Design review of an antibody Fv against a Paenibacillaceae peptidase A2 domain-containing protein

The starting design was an antibody Fv that sat across the strands and adjoining loops of a peptidase A2 domain-containing protein from Paenibacillaceae, mainly using its heavy-chain CDRs and CDR-L3.

Target: MRIQIQNGLPIVSMTLKQDQKSIHLTNVLFDTGCAATVFDTDLLSRIGIQIDFMNGKAKRMYGIGGTSEICYEQIIPNLKIDTIQFTSFPIQLGSIQEPYGFDGILGIDFMLRAKLKADFESLQIFYSS

Starting design: VH: QVQLQESGAEVMKPGASVKISCKATGYTFTKYATEWMKQRPGGGLEYIGEINLLLNTIYYNEKFKGKATFTADTSSNTAYMQLSSLTSEDSAVYYCARMDLYNAYWGQGTTLTVSS VL: DIELTQSPATLSVTPGDSVSLSCRASQSVDNAFHWYQQKSHEPPRLLIKYISVLQSGIPSRFSGSGSGTDFTLSINSVETEDFGMYFCGQRNELPDTFGGGTKLEIK

Predicted complex (target, then binder):
């Protein structure tokens, strides 16, 4: 995937797919300072991913300045992100598009699971097989 | 200086409703969540939930759904918690708080007594 | 909900004694574990955040330790101003939960 610098921030695009539905996210923040990956709740609802109040977990995330927000962490079975199929990857759902303008935030958890290499000279992110 | 000022003590009858206020000063009220806690006699603390005006979200602890309702007035920088259908189990001290990554700020507490 | 179990319920000590308060979580709370102090007729105040980090203005005789599910608050040489209630709390997973408290009282 390619990095686009917008307002000094590294932004990426990705495609999420579950069960025959897909969505293209074009404003995802690449954030090594975030422990958990979050996607916007309303956007993911368009491909049938809803907050699982029965089996999910509500967790706190902190923004710049230490402000807190609540996100809902759950495992999405058979989630595909770009070319990678996940069978049990926990993601968080949160209302982030309206206040922050991001479709999602890629955290360290995704970067470690996908074994990413980020090259800021070429502005590219490589998936390691 | 961050301050949270709650409304005064309340004595209520069973079945009534009460509205506790929490006026915020010394910070941008709409940038932080306002949290609510209950402390029964004997010292136990329970998290009721929170209202976040930046995100326009409300979270209720499942235990307090239907009991507590949060609102806020941004023109007066005041958060409110309404407790409905009061019983003796609702007799407690109620705190509002602002808790962030670095700090915790608590109101002085509102004592609610529900007696027949 | 994550249950926090504090022990003992009461500690009776003489000023100058050193004490330890225990808190155990029913599951891991990562580092989102905090200690609060509450004196009579006052709201709680944050004492130690993230297991071991003293809040600004808290004397160095207080210290926190632990990991995962087992946590300890230590007071080295208790002073008369330290008497009151101590609560542990977790903010790792909602709803936030608190321990039942330990009362530190004069012997």
């Amino acid at each position: 995937m390619r990095i686009q610098i917008q307002n000094g921030l590294p932004i990426v695009s990705m495609t999420l797919k579950q069960d025959q539905k897909s969505i293209h996210l074009t404003n995802v923040l690449f954030d090594t300072g975030c422990a958990a990956t979050v996607f916007d709740t309303d956007l993911l609802s368009r491909i049938g991913i809803q907050i699982d109040f029965m089996n999910g977990k509500a967790k706190r995330m902190y923004g710049i300045g230490g402000t807190s927000e609540i996100c809902y962490e759950q495992i999405i079975p058979n989630l595909k992100i770009d070319t990678i199929q996940f069978t049990s990857f926990p993601i968080q759902l949160g209302s982030i598009q309206e206040p922050y303008g991001f479709d999602g935030i890629l955290g360290i958890d995704f970067m470690l699971r996908a074994k990413l290499k980020a090259d800021f000279e070429s502005l590219q992110i490589f998936y390691s097989s | 200086q961050v301050q949270l000022q709650e409304s005064g003590a309340e004595v209520m009858k069973p079945g009534a409703s009460v509205k506790i206020s929490c006026k915020a000063t010394g910070y941008t009220f709409t940038k932080y969540a306002t949290e609510w806690m209950k402390q029964r006699p004997g010292g136990g603390l329970e998290y009721i939930g929170e209202i976040n005006l930046l995100l326009n979200t409300i979270y209720y602890n499942e235990k307090f759904k239907g009991k507590a309702t949060f609102t806020a007035d941004t023109s007066s920088n005041t958060a409110y918690m309404q407790l409905s259908s009061l019983t003796s189990e609702d007799s407690a001290v109620y705190y509002c708080a602002r808790m962030d990554l670095y700090n915790a700020y608590w109101g002085q507490g509102t004592t609610l007594t529900v007696s027949s | 909900d994550i249950e926090l179990t504090q022990s003992p319920a009461t500690l009776s000590v003489t000023p100058g004694d050193s004490v330890s308060l225990s808190c155990r979580a029913s599951q891991s709370v990562d580092n989102a574990f905090h200690w609060y102090q509450q004196k009579s007729h006052e709201p709680p105040r944050l004492l130690i955040k993230y297991i071991s980090v003293l809040q600004s203005g808290i004397p160095s005789r207080f210290s926190g330790s632990g990991s995962g599910t087992d946590f300890t608050l230590s007071i080295n040489s208790v002073e008369t101003e330290d008497f009151g209630m101590y609560f542990c709390g977790q903010r790792n997973e909602l709803p936030d939960t608190f321990g039942g408290g330990t009362k530190l009282e004069i012997k």

Binder residues carry H: or L: for the heavy or light chain, target residues have no prefix, and numbering is sequential along each chain. The target's Arg60 formed salt bridges with H:Glu35, H:Glu50 and L:Asp96 and a hydrogen bond with H:Tyr47. CDR-H3 lay against Tyr62 and Gly66, CDR-H2 covered Ser68 to Ile70, and CDR-L3 ran along Lys57 to Arg60. All structures and effects came from comparing computed models, and none was measured. Each variant was built on and judged against the best design so far, called the reference.

The first variant had phenylalanine in place of H:Tyr102, which rested on Gly66, and aspartate in place of L:Asn92, which grazed Lys59 and Arg60. The pair was predicted to be harmful. No reliable pose emerged, and the lost hydroxyl could not be separated from the added charge as a cause.

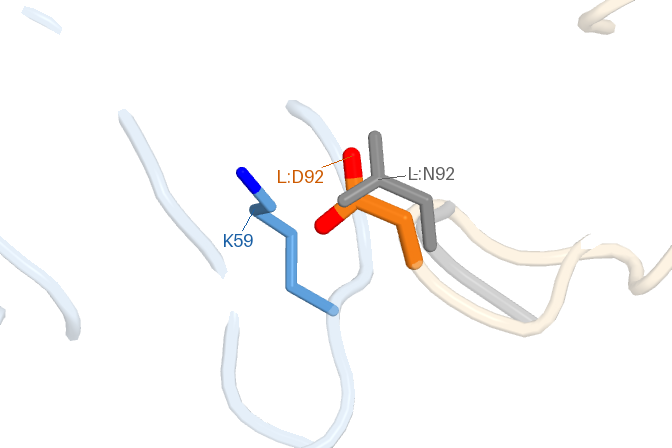
Aspartate in place of L:Asn92 is shown near Lys59, with the old side chain gray, the new one orange and the target blue. The close-ups each come from a single predicted structure, whose polar contacts are dashed; some don't hold up in repeat predictions, and the text doesn't count them.

Next came tryptophan in place of L:Asp96, the CDR-L3 partner of Arg60. This was predicted to be very harmful, and the binder's placement became uncertain. A bulky neutral ring cannot balance an arginine's charge, and it may also have crowded the site.

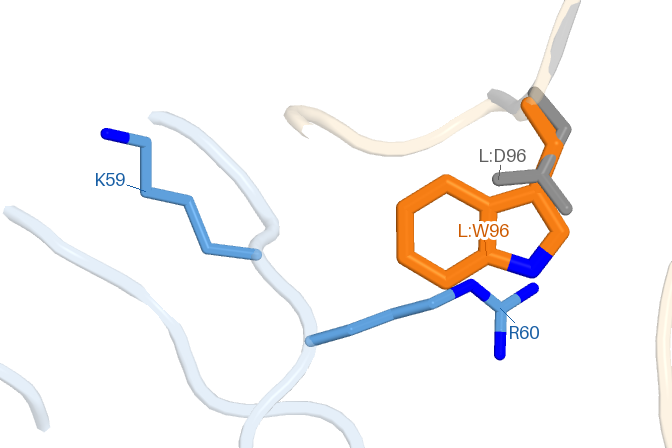
Tryptophan in place of L:Asp96 is overlaid on the reference pose beside Lys59 and Arg60.

In CDR-H1, methionine was tried in place of H:Tyr32, which lay against Thr67. The change was predicted to be harmless but brought no gain and was not kept. Methionine met the same threonine, suggesting that this contact did not need an aromatic ring.

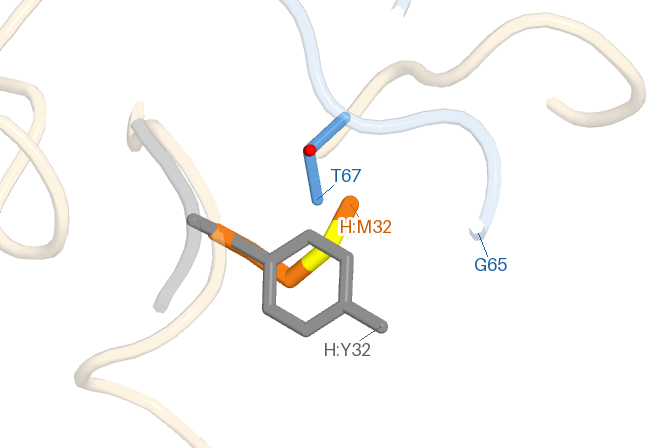
Methionine in place of H:Tyr32 appears with Gly65 and Thr67.

Asparagine then went in place of L:Glu93, a CDR-L3 residue that leaned on Lys57. In the prediction this was harmful. There was no dependable pose to inspect, but removing a negative charge beside a lysine-rich strand may have cost some attraction.

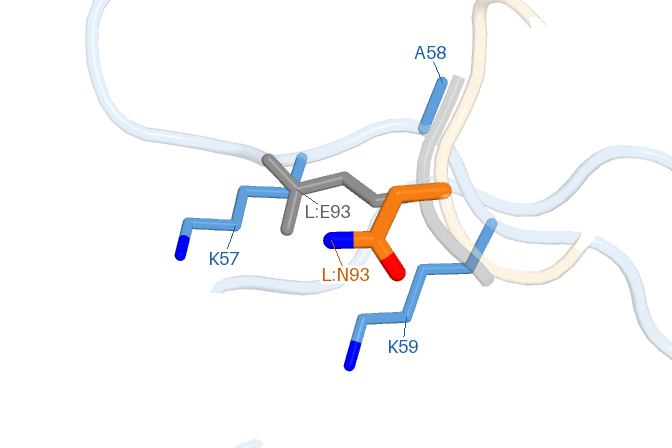
Asparagine in place of L:Glu93 is drawn with Lys57, Ala58 and Lys59.

Phenylalanine in place of H:Tyr102, over Gly66, returned alongside methionine in place of L:Arg91, which pressed against Arg60 despite their like charges. The combination was predicted to be very harmful and gave no trustworthy pose. Relieving the apparent repulsion might have been expected to help, but L:Arg91 may have supported the acidic residues nearby. Neither change was tested alone.

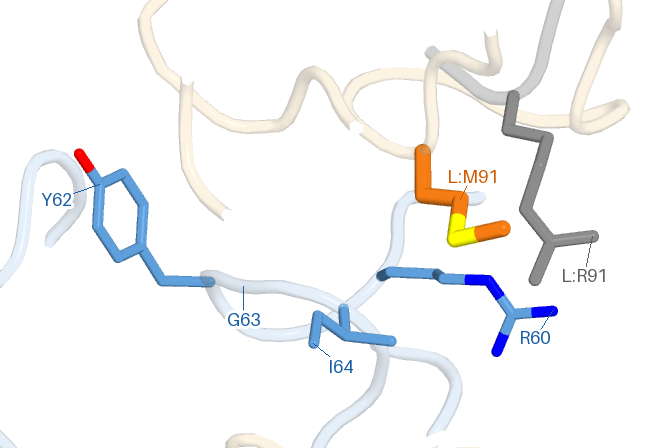
Methionine in place of L:Arg91 is shown with Arg60, Tyr62, Gly63 and Ile64.

Another variant put phenylalanine in place of L:Glu93, the neighbor of Lys57. The predicted effect was harmful, with the geometry left unresolved. Since a small polar residue and a large aromatic one both fell short here, their shared lack of negative charge was the simplest explanation.

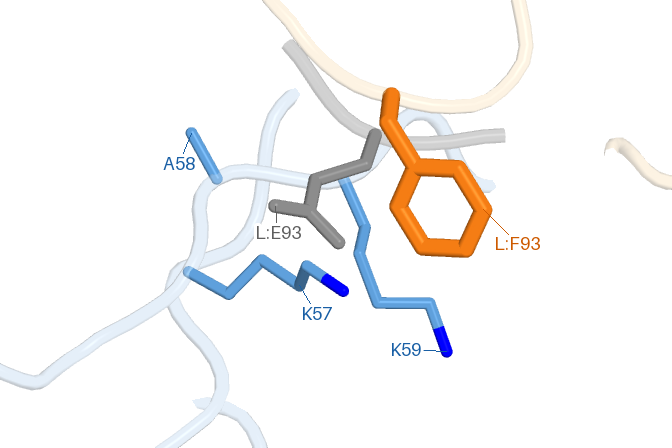
Phenylalanine in place of L:Glu93 appears beside Lys57, Ala58 and Lys59.

In CDR-H2, glycine was put in place of H:Tyr59, which covered Ile70. This change was predicted to be severely harmful. The complex could not be modelled with confidence, but deleting the side chain probably uncovered a hydrophobic patch and may have loosened the binder's backbone.

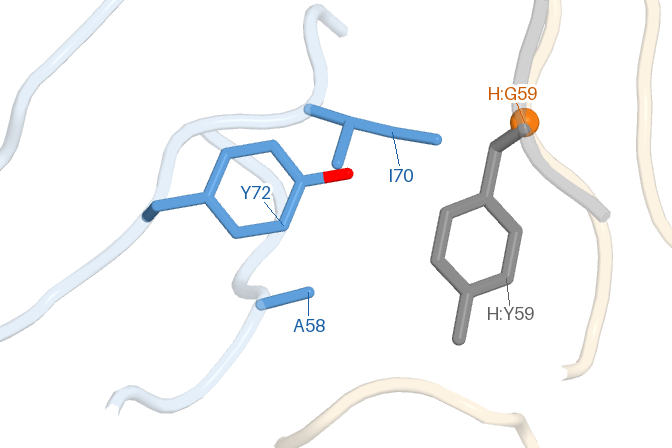
Glycine in place of H:Tyr59 is drawn with Ala58, Ile70 and Tyr72.

CDR-H3 then received histidine in place of H:Met99, which had no consistent target contact, and asparagine in place of H:Asp100, which only brushed Tyr62 and Gly66. Together they were predicted to be very harmful, and no clear pose resulted. Such faint contacts did not explain the loss, though either residue may have helped shape the loop.

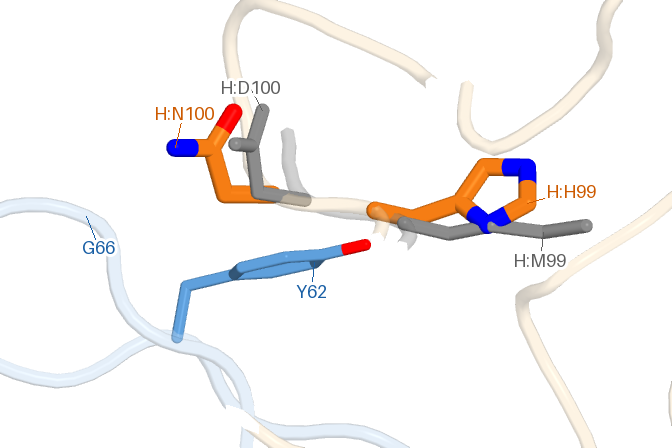
Histidine in place of H:Met99 and asparagine in place of H:Asp100 are shown near Tyr62 and Gly66.

In the same loop, tyrosine was tried in place of H:Leu101, which sat against Tyr62 and Gly66 and shared a backbone hydrogen bond with that glycine. The change was predicted to be helpful, and this variant became the reference. Tyrosine kept the same partners and the same bond. Its broad ring probably fitted better against the aromatic Tyr62 and the flat surface left by a glycine.

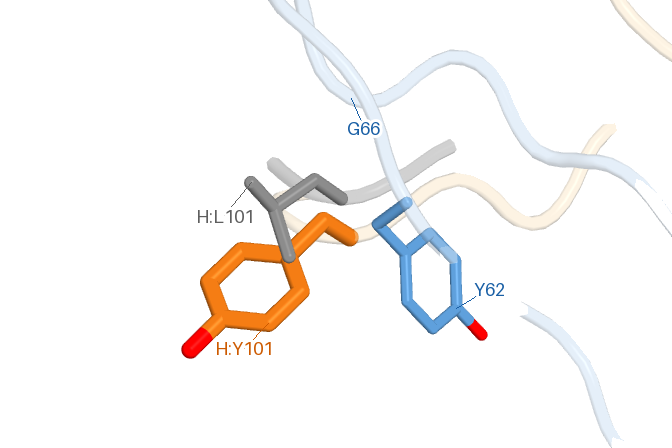
Tyrosine in place of H:Leu101 appears with Tyr62 and Gly66.

On that background, glutamine went in place of L:Leu94, which touched Ala58, Lys59, Arg60 and Ile70 and made a backbone hydrogen bond to Ala58. It came out as harmful in the prediction. Glutamine retained the bond and the contacts with Ala58 and Ile70 but no longer packed against Lys59 or Arg60. The branched, nonpolar leucine seemed to fill this space better.

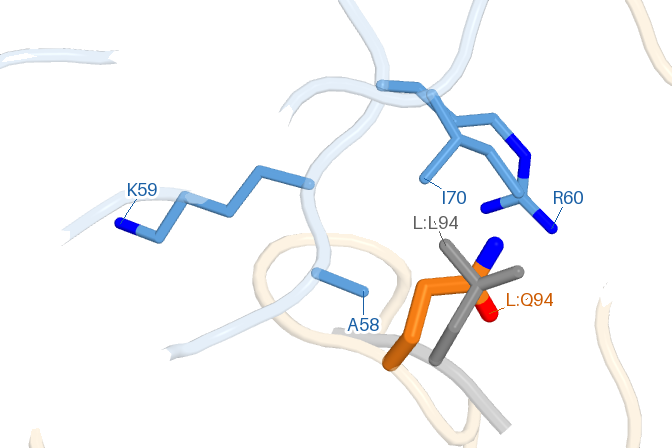
Glutamine in place of L:Leu94 is drawn among Ala58, Lys59, Arg60 and Ile70.

A CDR-H2 variant combined lysine in place of H:Asn52, which hydrogen-bonded to the Ser68 backbone, with threonine in place of H:Leu55, which rested on Glu69 and Pro99. The pair was predicted to be helpful, and both changes entered the reference. Lysine preserved the Ser68 bond and added a salt bridge to Glu69. Threonine lay against Ser95 and Pro99, and H:Leu54 now reached Pro99 too. The new charge pair and the repacking could each have contributed.

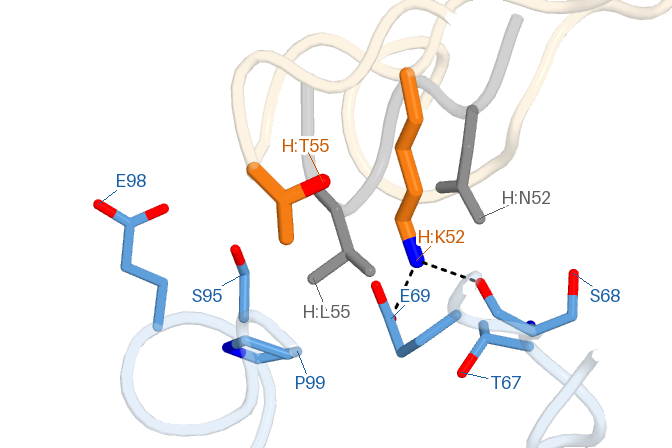
Lysine in place of H:Asn52 and threonine in place of H:Leu55 are shown with Ser68, Glu69, Ser95 and Pro99.

Phenylalanine was then put in place of H:Lys52, the partner of Ser68 and Glu69. This was predicted to be harmful. The ring touched Glu69 but made neither the hydrogen bond nor the salt bridge, and H:Leu54 lost its contact with Pro99. The position therefore appeared to suit a hydrogen-bond donor, probably best a positively charged one.

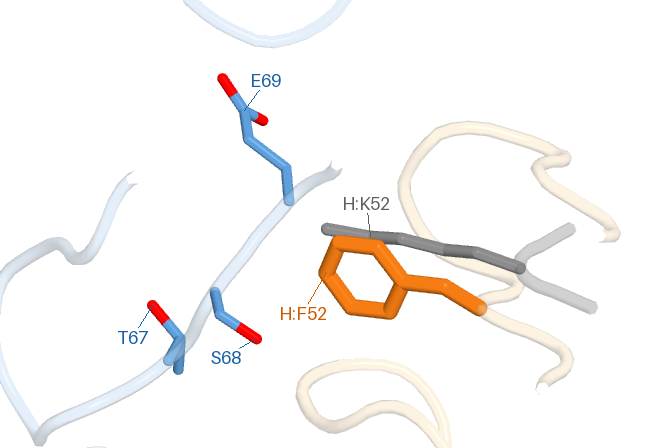
Phenylalanine in place of H:Lys52 appears beside Thr67, Ser68 and Glu69.

The next variant had histidine in place of H:Lys31, which skimmed Thr67 from CDR-H1, and leucine in place of H:Asp100, in slight contact with Tyr62 and Gly66. The predicted result was very harmful, with no settled pose. Both variants that replaced H:Asp100 had thus fared badly, hinting at a structural role, although each carried a second change that could have been responsible.

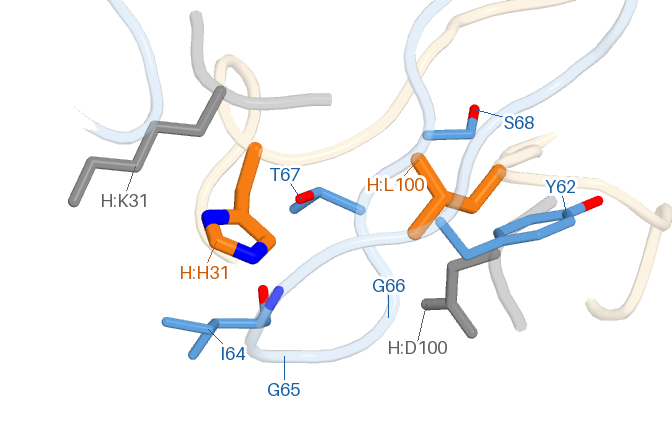
Histidine in place of H:Lys31 and leucine in place of H:Asp100 are overlaid on the reference pose near Tyr62, Gly66 and Thr67.

Back in CDR-L3, tyrosine went in place of L:Asn92, which lay just within reach of Ala58, Lys59 and Arg60. It was predicted to be harmless, and the reference stayed as it was. Tyrosine packed against Lys59 and hydrogen-bonded to it, but restraining a flexible, well-hydrated lysine may have cost as much as it returned.

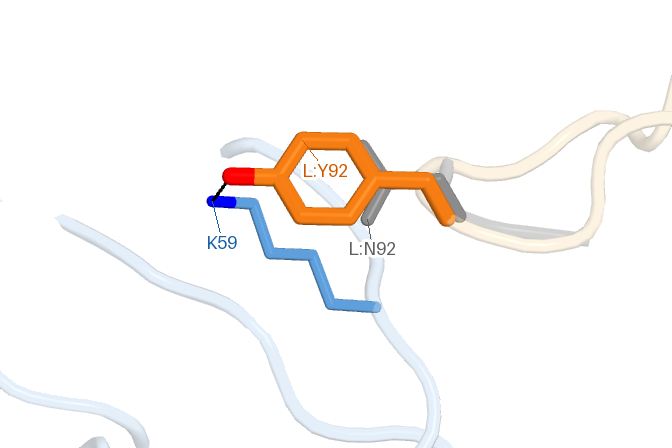
Tyrosine in place of L:Asn92 is drawn with Lys59.

Lysine was tried in place of H:Thr55, which contacted Ser95 and Pro99. The change was harmless by prediction, offered no advantage and was not carried forward. Lysine instead formed a salt bridge with Asp42 and lay along Glu98, while H:Tyr32 gained a contact with Gly65. One set of interactions had apparently been traded for another of similar worth.

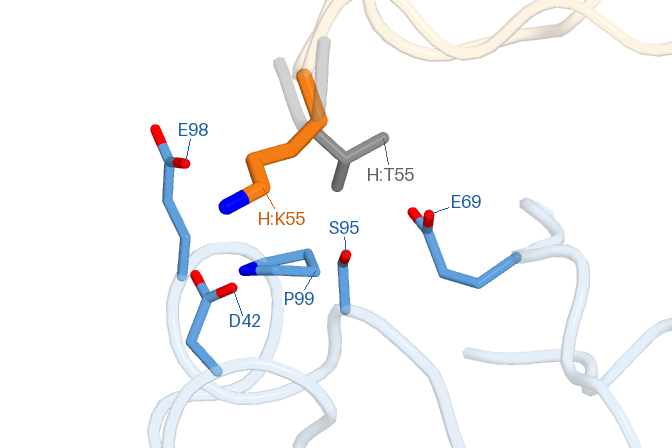
Lysine in place of H:Thr55 is shown with Asp42, Ser95, Glu98 and Pro99.

The best design overall carried tyrosine in place of H:Leu101, lysine in place of H:Asn52 and threonine in place of H:Leu55. It was predicted to be far better than the start, with moderate confidence in the modelled interface.

Final design: VH: QVQLQESGAEVMKPGASVKISCKATGYTFTKYATEWMKQRPGGGLEYIGEIKLLTNTIYYNEKFKGKATFTADTSSNTAYMQLSSLTSEDSAVYYCARMDYYNAYWGQGTTLTVSS VL: DIELTQSPATLSVTPGDSVSLSCRASQSVDNAFHWYQQKSHEPPRLLIKYISVLQSGIPSRFSGSGSGTDFTLSINSVETEDFGMYFCGQRNELPDTFGGGTKLEIK

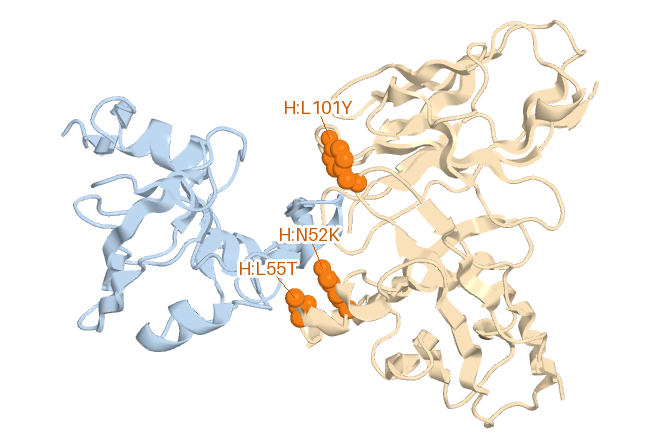
The whole final complex is shown with the target pale blue, the binder pale orange and the side chains that differ from the start as orange spheres.

Overall, the predictions favored a binder that met Arg60 with acidic side chains at H:35, H:50 and L:96, of which only the last was varied. Around that center they favored tyrosine at H:101 against Tyr62 and Gly66, tyrosine at H:59 over Ile70, leucine at L:94 along Ala58 to Arg60, and glutamate at L:93 beside Lys57. Lysine at H:52 suited Ser68 and Glu69, with either threonine or lysine at H:55. There was also some latitude at H:32 and L:92, though new contacts alone did not ensure a gain. The predictions argued against neutral replacements for the CDR-L3 acids, glycine at H:59, a polar side chain at L:94 and a nonpolar ring at H:52. Less certainly, because the evidence came from paired changes, they favored leaving H:Lys31, H:Met99, H:Asp100, H:Tyr102 and L:Arg91 alone, even where their contacts looked slight or unfavorable.